# Reshaping a minibinder against a Paramecium peptidase C39-like protein

The target is a peptidase C39-like domain-containing protein from Paramecium.

Target sequence: MGSFKYTVLILILLSTYGWGYKLRSITAYQNCDIKWGKEQLNNNSSKTICSNGSLLSCLSMILQTSSKPINSRAVNPAVLNKYLMNNNGYKQGDEINFSALSNIGVVFVKTVSDLKQAQDYFNSNHYIVLNLNYGKNYGVLIGFDDSDKSNVAYYINNPIVPSQTKVEAKDISVAIIFKAL

Starting binder sequence: SAEEREEYDRANAPNMADFFAEADGVTLTPEQRQELIEIYLEIAREAGPGASFGELYDLFDKAAAEYFRRIQQ

Folding the sequences together gives this model.
Amino acid sequence: MGSFKYTVLILILLSTYGWGYKLRSITAYQNCDIKWGKEQLNNNSSKTICSNGSLLSCLSMILQTSSKPINSRAVNPAVLNKYLMNNNGYKQGDEINFSALSNIGVVFVKTVSDLKQAQDYFNSNHYIVLNLNYGKNYGVLIGFDDSDKSNVAYYINNPIVPSQTKVEAKDISVAIIFKAL
Amino acid sequence: SAEEREEYDRANAPNMADFFAEADGVTLTPEQRQELIEIYLEIAREAGPGASFGELYDLFDKAAAEYFRRIQQ
């Protein structure tokens, strides 16, 4: 009985101590996939999913991972693009209206520049889209390693550059927080 | 930084070469693939660190089409 008490306590401590470095399984899509990459974003003749679909792809990853189909179809960037076009999901050009997502089970919570807040939301079962440097460049947070508080490693699914699996705070401008209902 | 931007572009160039070749139904040799990668990187350097991915896409779209015409002669 005494051994059991210490075993349970150690397991609790070990699980909490390890929470700063967990990789969540999140669907990865690529902007420049032949299945959808040439599809026009909204009705903009110069913008395609490949050229400007980074945020669309990130949201598609969240919807697919959280099992939020659209009209019984599994979500990918093409499926979501059509939904947004038909449901007032685009504001100006390719700017996405996040309120259109709530009807299909994903709610925009807030945008933060404080990455500690993003970590806290990630650990409380939220999805995080990181806005990366160099314009409209986004990735979905899949985990982070804060064992060195001065240099936190953020792991992502990047739909533009799939081989970029890790970024640092200096690469991140803001974090966009979503919750699946 | 300019160095970080170049690393980002170098990581992205193979994806762009492969996407455009596949979209146009072109099978590239390893040497041709590398040549097309270098074309993307030259476009990125000339456009500068302020250029968006969409701008590079538009420039590369034209350059890739010309490259494919030349190798198919």
């Amino acid at each position: 009985m005494g051994s059991f008490k210490y075993t349970v306590l150690i397991l609790i401590l070990l699980s909490t101590y390890g929470w700063g470095y967990k990789l969540r399984s999140i669907t990865a899509y690529q902007n420049c996939d032949i299945k959808w990459g040439k599809e026009q974003l909204n009705n903009n003749s110069s913008k395609t999913i490949c050229s400007n679909g980074s945020l669309l792809s990130c949201l598609s990853m969240i919807l697919q991972t959280s099992s939020k189909p659209i009209n019984s179809r599994a979500v990918n960037p093409a499926v979501l693009n059509k939904y947004l076009m038909n449901n007032n999901g685009y504001k100006q050009g390719d700017e996405i209206n996040f309120s259109a997502l709530s009807n299909i089970g994903v709610v925009f919570v807030k945008t933060v520049s404080d990455l500690k807040q993003a970590q806290d939301y990630f650990n409380s079962n939220h999805y995080i889209v990181l806005n990366l440097n160099y314009g409209k460049n986004y990735g979905v947070l899949i985990g982070f390693d804060d064992s060195d508080k001065s240099n936190v490693a953020y792991y992502i699914n990047n739909p533009i550059v799939p081989s970029q699996t890790k970024v640092e705070a200096k690469d991140i401008s803001v974090a966009i927080i979503f919750k699946a209902l | 930084s300019a160095e970080e931007r170049e690393e980002y572009d170098r990581a992205n160039a193979p994806n762009m070469a492969d996407f455009f070749a596949e979209a146009d139904g072109v099978t590239l040799t390893p040497e041709q693939r590398q040549e097309l990668i270098e074309i993307y990187l030259e476009i990125a350097r000339e456009a500068g660190p302020g250029a968006s991915f969409g701008e590079l896409y538009d420039l590369f779209d034209k350059a890739a089409a010309e490259y494919f015409r030349r190798i198919q002669q």

All structures here are computed, so every effect on binding is a prediction rather than a measurement.

## Trial 1: N12F, F19D, E22I

In the binder's first helix, Asn12 rests on target Val161, Glu22 on target Ile34, and Phe19 on a target patch of Cys32, Asp33, Gly37, Lys38 and Cys50. Would a variant with N12F, F19D and E22I lose its grip?

Yes, its predicted grip loosens greatly, and the starting design remains the baseline. No reliable bound arrangement emerges. Trading a ring for a negative charge beside target Asp33 is a plausible cause, though the three changes cannot be separated.

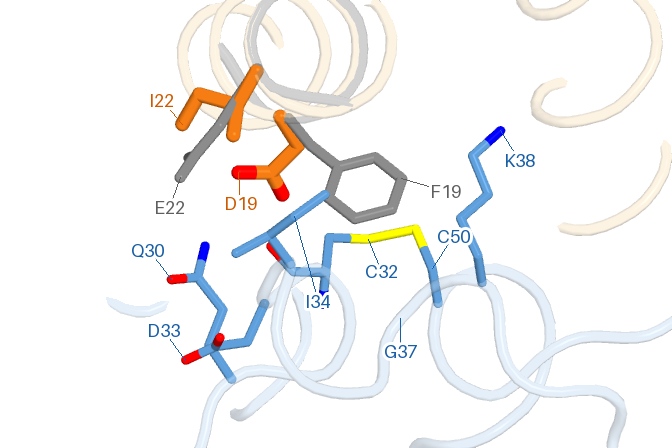
F19D and E22I overlaid on the baseline pose near target Asp33 and Ile34, with old side chains gray, new ones orange and target residues blue. Only one of the repeated predictions is pictured each time, with dashes for its possible hydrogen bonds; the description keeps to bonds found in a majority of the models.

## Trial 2: S1N, F19L, F53L

Binder Ser1 makes a backbone hydrogen bond to target Tyr134, Phe19 covers its patch, and Phe53, in the binder's third helix, meets target Cys32, Ser51 and Ile160. Is the S1N, F19L, F53L variant predicted to be the better binder?

No, it is predicted to be far worse, with no convincing placement. Leucine is hydrophobic too, but may cover too little of the surface that the rings occupied.

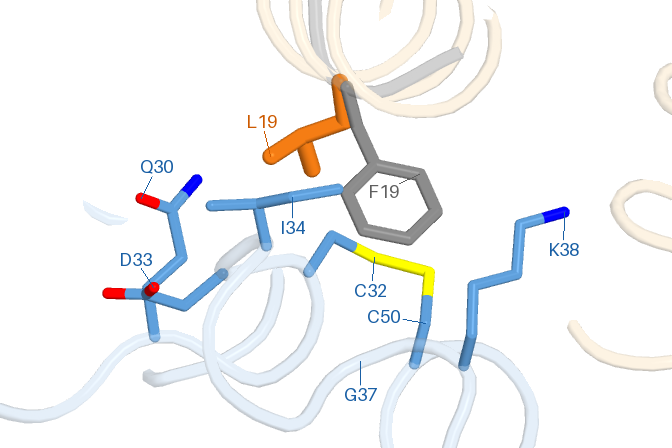
F19L overlaid on the baseline pose near target Cys32, Lys38 and Cys50.

## Trial 3: A11I, F19E, D58N

Unlike the well-packed Phe19, binder Ala11 only grazes target Val161 and Ser163, and binder Asp58 grazes target Ser46. Are A11I, F19E and D58N likely to harm binding?

Yes, severe harm is predicted, and the complex becomes uncertain. Again, an acid at position 19 may sit poorly near target Asp33.

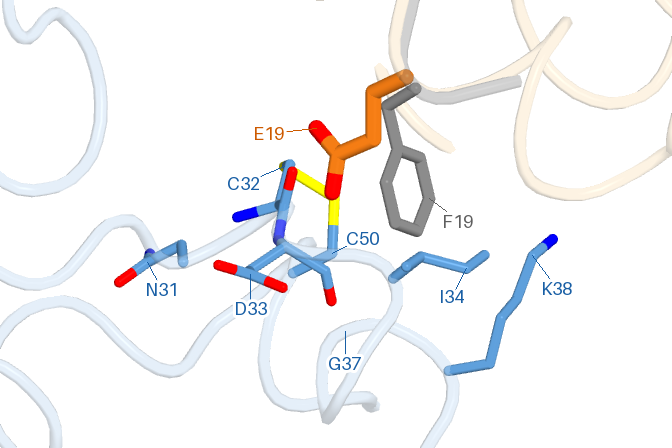
F19E overlaid on the baseline pose near target Cys32, Asp33 and Lys38.

## Trial 4: F19Y, F20H, D58F

Next to binder Phe19, Phe20 brushes target Lys38, while Asp58 lies near target Ser46. Taken together, are F19Y, F20H and D58F affinity-enhancing, affinity-reducing or neutral?

They are predicted to reduce affinity. Binder Tyr19 packs against target Cys32, Asp33, Ile34 and Cys50, His20 hydrogen-bonds to target Lys38, and Phe58 meets target Ser46. However, position 19 loses target Gly37 and Lys38, binder Asn12 leaves target Val161, and binder Phe53 shifts, which may outweigh the gains.

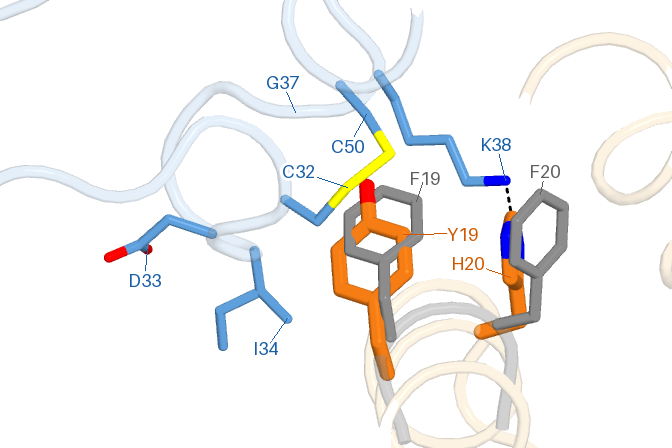
F19Y and F20H beside target Cys32, Ile34 and Lys38.

## Trial 5: N12P, F20Y, E22A

Binder Asn12 and Glu22 lean on target Val161 and Ile34 respectively, and Phe20 skims target Lys38. Would N12P, F20Y and E22A loosen the binder's hold?

Yes, the modelled hold weakens. Pro12 and Ala22 scarcely reach their old partners, and Tyr20 still only skims the lysine. Lost packing probably contributes, and proline, lacking a backbone NH, may also disturb the helix.

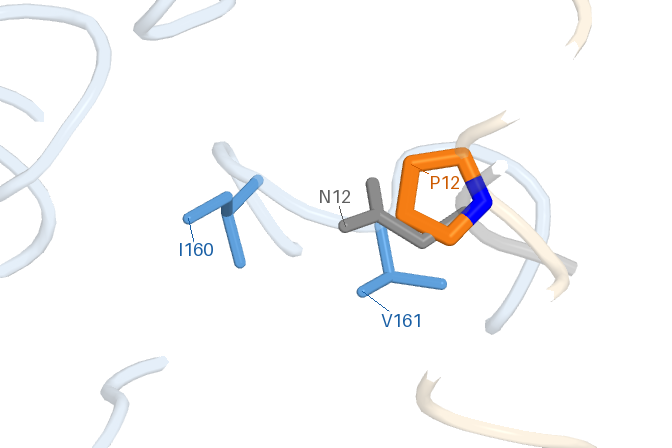
N12P beside target Ile160 and Val161.

## Trial 6: N15K, F19Y, D61S

Binder Asn15, one turn from Phe19, lightly touches target Gln30 and Ile160 through Pro162, while binder Asp61 just reaches target Lys38. Do N15K, F19Y and D61S give a better predicted binder?

No, they give a much worse one, with no dependable pose and therefore no contacts to explain the prediction.

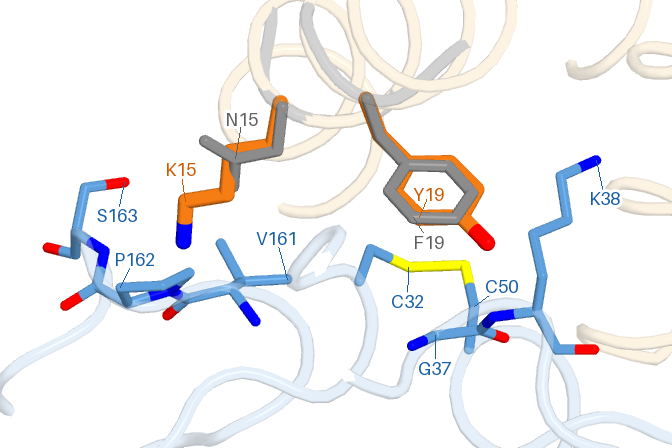
F19Y and N15K overlaid on the baseline pose near target Cys32, Lys38 and Pro162.

## Trial 7: Y57N

Tyr57, in the binder's third helix, lies against target Cys50 and Ser51. Is Y57N likely to be harmful?

Yes, it is predicted to be very harmful, leaving no trustworthy complex. Small, polar asparagine presumably cannot replace the ring's broad packing surface.

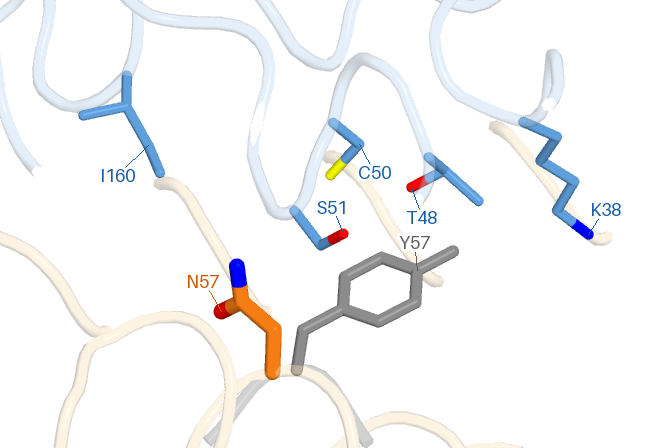
Y57N near target Cys50, Ser51 and Ile160.

## Trial 8: Y57D

The baseline still has Tyr57 on target Cys50 and Ser51. Where does Y57D belong: affinity-enhancing, affinity-reducing or neutral?

It sharply reduces predicted affinity, and the binder again finds no clear placement. Since neutral asparagine also fares badly, losing tyrosine seems a better explanation than gaining charge.

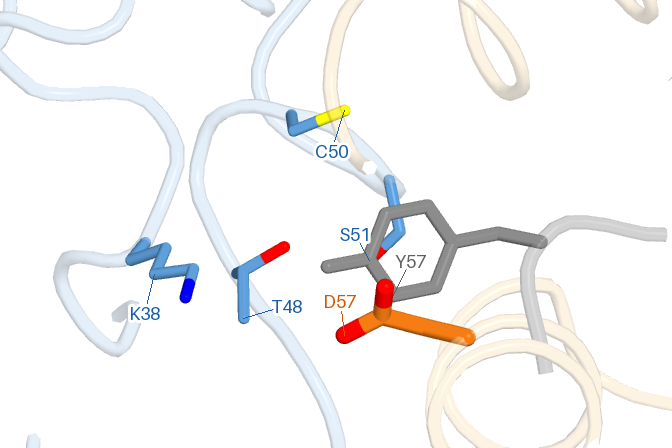
Y57D near target Lys38, Cys50 and Ser51.

## Trial 9: F19Y

Binder Phe19 sits on target Cys32, Asp33, Gly37, Lys38 and Cys50. If F19Y were made alone, would the binder lose grip?

No, its predicted grip tightens, and this variant becomes the baseline. Tyr19 keeps most of the packing, adds target Ile34, and hydrogen-bonds to the backbone of target Gly37 and Lys38. The hydroxyl appears to anchor a ring that already fits. The losses in trials 4 and 6 therefore seem to depend on the accompanying changes.

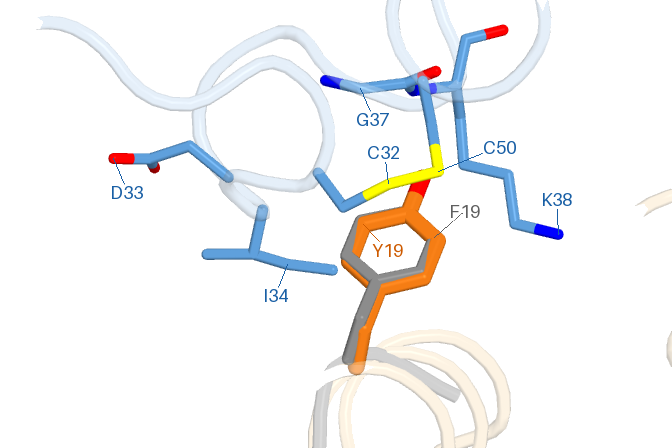
F19Y beside target Ile34, Gly37 and Lys38.

## Trial 10: S1Q, E4R, Y8I

Binder Ser1 bonds through its backbone to target Tyr134. Binder Glu4 forms a salt bridge with target Lys170 but lies near the like-charged target Asp171, and binder Tyr8 rests on target Val161 and Gln164. Is the S1Q, E4R, Y8I variant predicted to bind better?

Yes, it is predicted better, and all three changes join the baseline. Arg4 forms a salt bridge with target Asp171 and lies against target Tyr134. Ile8 contacts target Tyr134 and Val161, while Gln1 hardly engages. Turning repulsion into attraction at Asp171 is an appealing explanation, but no variant isolates it.

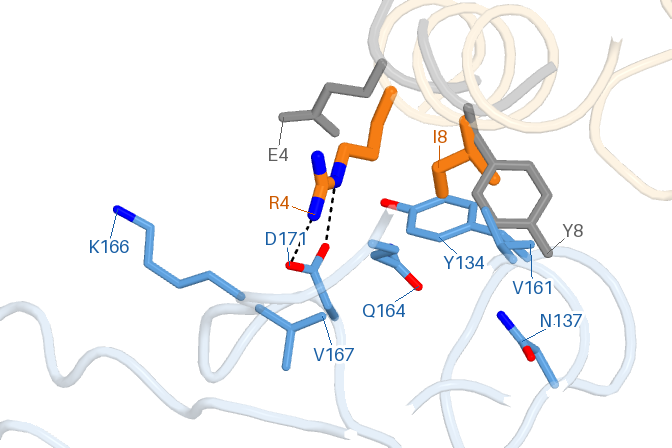
Y8I and E4R among target Tyr134, Val161 and Asp171.

## Trial 11: A11E, N12Y, S52N

Binder Asn12 contacts target Val161, Ala11 grazes target Val161 and Ser163, and Ser52, in a binder loop, brushes target Gly135 and Lys136. Are A11E, N12Y and S52N likely to hurt binding?

Yes, they are predicted to hurt. Tyr12 packs against target Ile160 and Val161, and Asn52 against target Gly135 and Lys136, while Glu11 stays peripheral. Binder Phe53 loses target Val161, perhaps because the new ring competes for it.

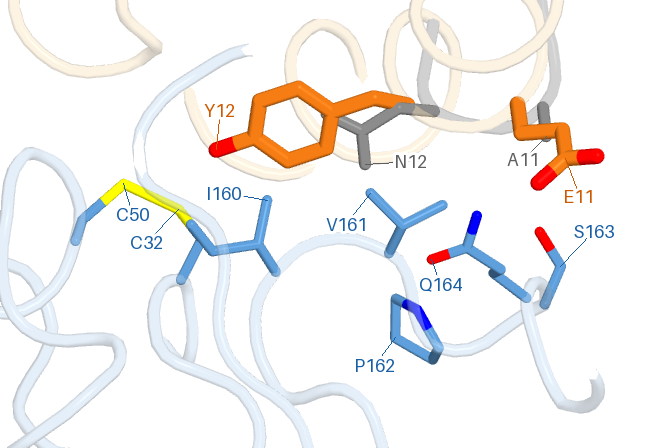
N12Y and A11E near target Ile160, Val161 and Ser163.

## Trial 12: Y19Q, E22D, Y57T

Binder Tyr19 covers the target's Cys32 patch, Glu22 meets target Ile34, and Tyr57 meets target Cys50 and Ser51. Should Y19Q, E22D and Y57T be classed as raising, lowering or preserving affinity?

They lower predicted affinity greatly, and no credible complex forms. Removing both tyrosines is the likely cause, consistent with the earlier single changes at position 57.

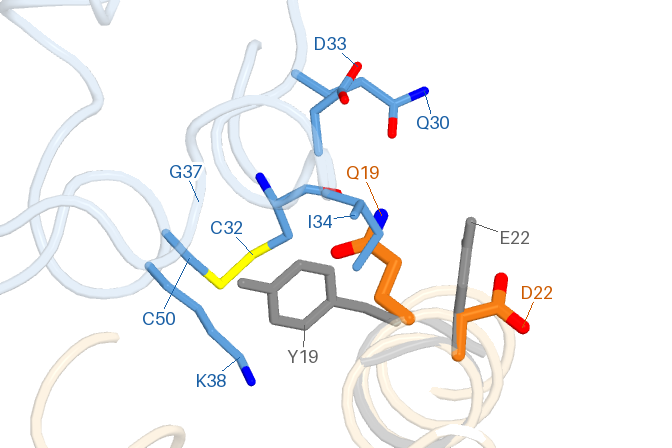
Y19Q and E22D overlaid on the baseline pose near target Cys32, Ile34 and Lys38.

## Trial 13: N15T, E22M, Y57F

Binder Asn15 skims target Gln30, Ile160 and Pro162, Glu22 rests on target Ile34, and Tyr57 on target Cys50 and Ser51. Would N15T, E22M and Y57F cost the binder its grip?

Yes, the computed grip is far looser and the pose unresolved. Keeping a ring at position 57 is not enough here. Its hydroxyl may matter, but so may either of the other changes.

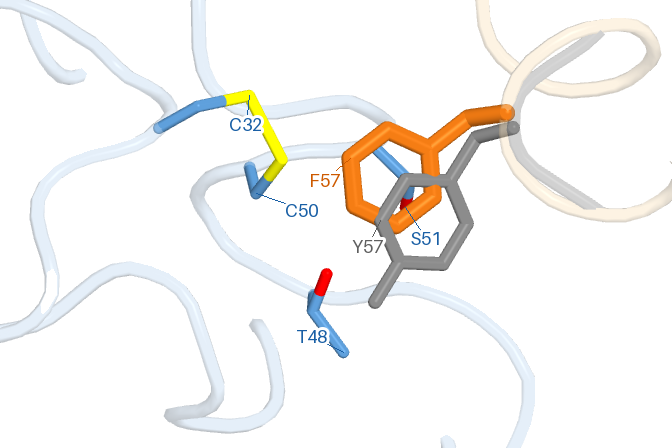
Y57F overlaid on the baseline pose near target Cys50 and Ser51.

## Trial 14: Q1K, I8V, E22Y

Binder Gln1 brushes target Tyr134, Ile8 contacts target Tyr134 and Val161, and Glu22 contacts target Ile34. Are Q1K, I8V and E22Y expected to improve the binder?

No, binding is expected to be far worse, with no reliable placement. Valine may reach too little, or Tyr22 may crowd target Ile34, but both are conjecture.

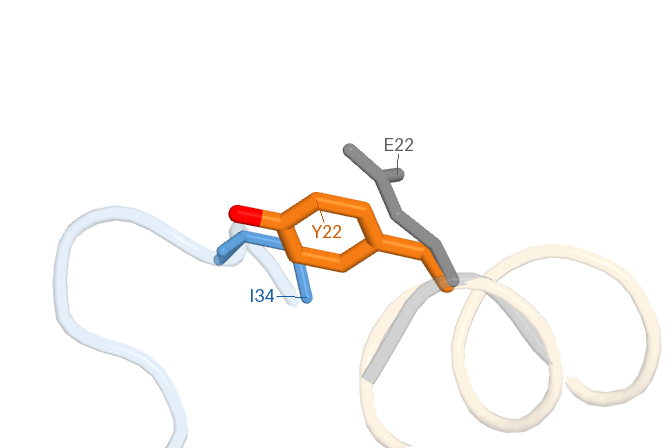
E22Y overlaid on the baseline pose beside target Ile34.

## Trial 15: N12E, A51E, F53Y

Binder Asn12 rests on target Val161, and Ala51 grazes target Gly135. Binder Phe53 packs against target Gly135, Asn137, Ile160 and Val161, sharing a backbone hydrogen bond with the glycine. Are N12E, A51E and F53Y likely to be harmful?

No, they are predicted to help, and all enter the baseline. Glu12 keeps target Val161 and hydrogen-bonds to both the side chain and backbone of target Ser163. Tyr53 retains target Ile160 and Val161, while Glu51 has no lasting contact. Binder Tyr57 trades target Cys50 and Ser51 for packing on target Cys32 and a hydrogen bond to the backbone of target Ile160. The new bonds plausibly help, though credit belongs to the set.

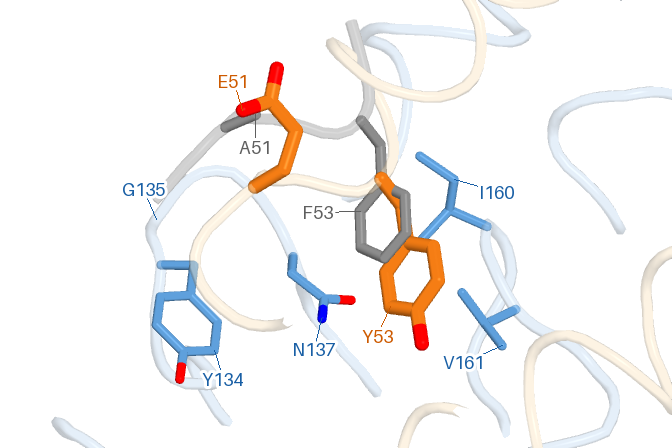
F53Y and A51E near target Gly135, Ile160 and Val161.

## Trial 16: Y53L

Binder Tyr53 lies on target Ile160 and Val161. Is Y53L affinity-enhancing, affinity-reducing or neutral?

It is predicted to be affinity-reducing, so Tyr53 stays. Leu53 contacts target Tyr134, Gly135, Asn137 and Ile160 and shares a backbone bond with the glycine, but misses target Val161. Binder Glu12 also loses its packing on target Ser163. A ring may seat the binder better along this loop.

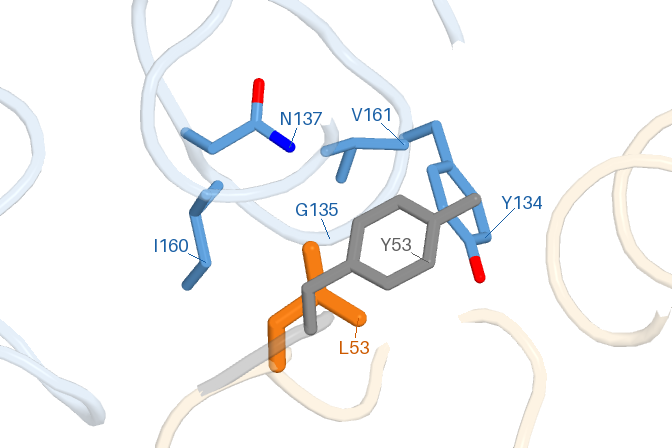
Y53L among target Tyr134, Gly135, Ile160 and Val161.

## What this target wants from a binder

The best design comes from trial 15 and is predicted to bind far better than the start. It carries S1Q, E4R, Y8I, N12E, F19Y, A51E and F53Y.

Final binder sequence: QAERREEIDRAEAPNMADYFAEADGVTLTPEQRQELIEIYLEIAREAGPGESYGELYDLFDKAAAEYFRRIQQ

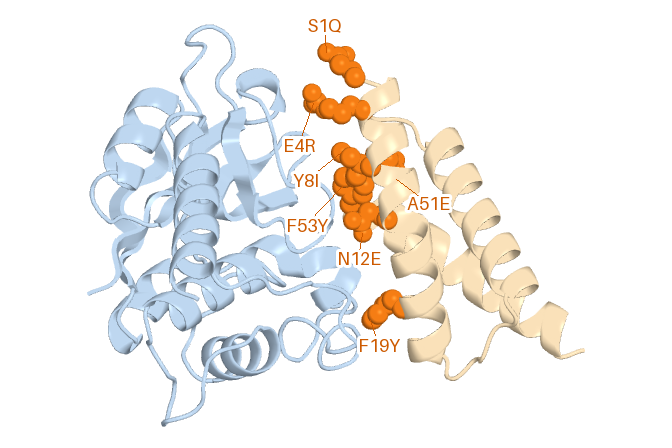
The final complex, with the target pale blue, the binder pale orange and side chains that differ from the start as orange spheres.

The predictions favor three binder tyrosines, each supported by single changes. Tyr19 covers the target's Cys32 patch and bonds to the backbone of target Lys38, Tyr53 lies on target Ile160 and Val161, and Tyr57 bridges target Cys32 and Ile160.

With less certainty, because these positions changed only in groups, the predictions favor a positive binder residue 4 facing target Asp171, isoleucine at 8 against target Gln164, glutamate at 12 bonding to target Ser163, and Glu22 retained against target Ile34.

They disfavor small polar residues at binder position 57 and leucine at 53. Every combination that removes the ring at 19, or puts proline or an aromatic residue at 12, also fares worse. In these models, new contacts at the edges are a poor trade for disturbing the central rings.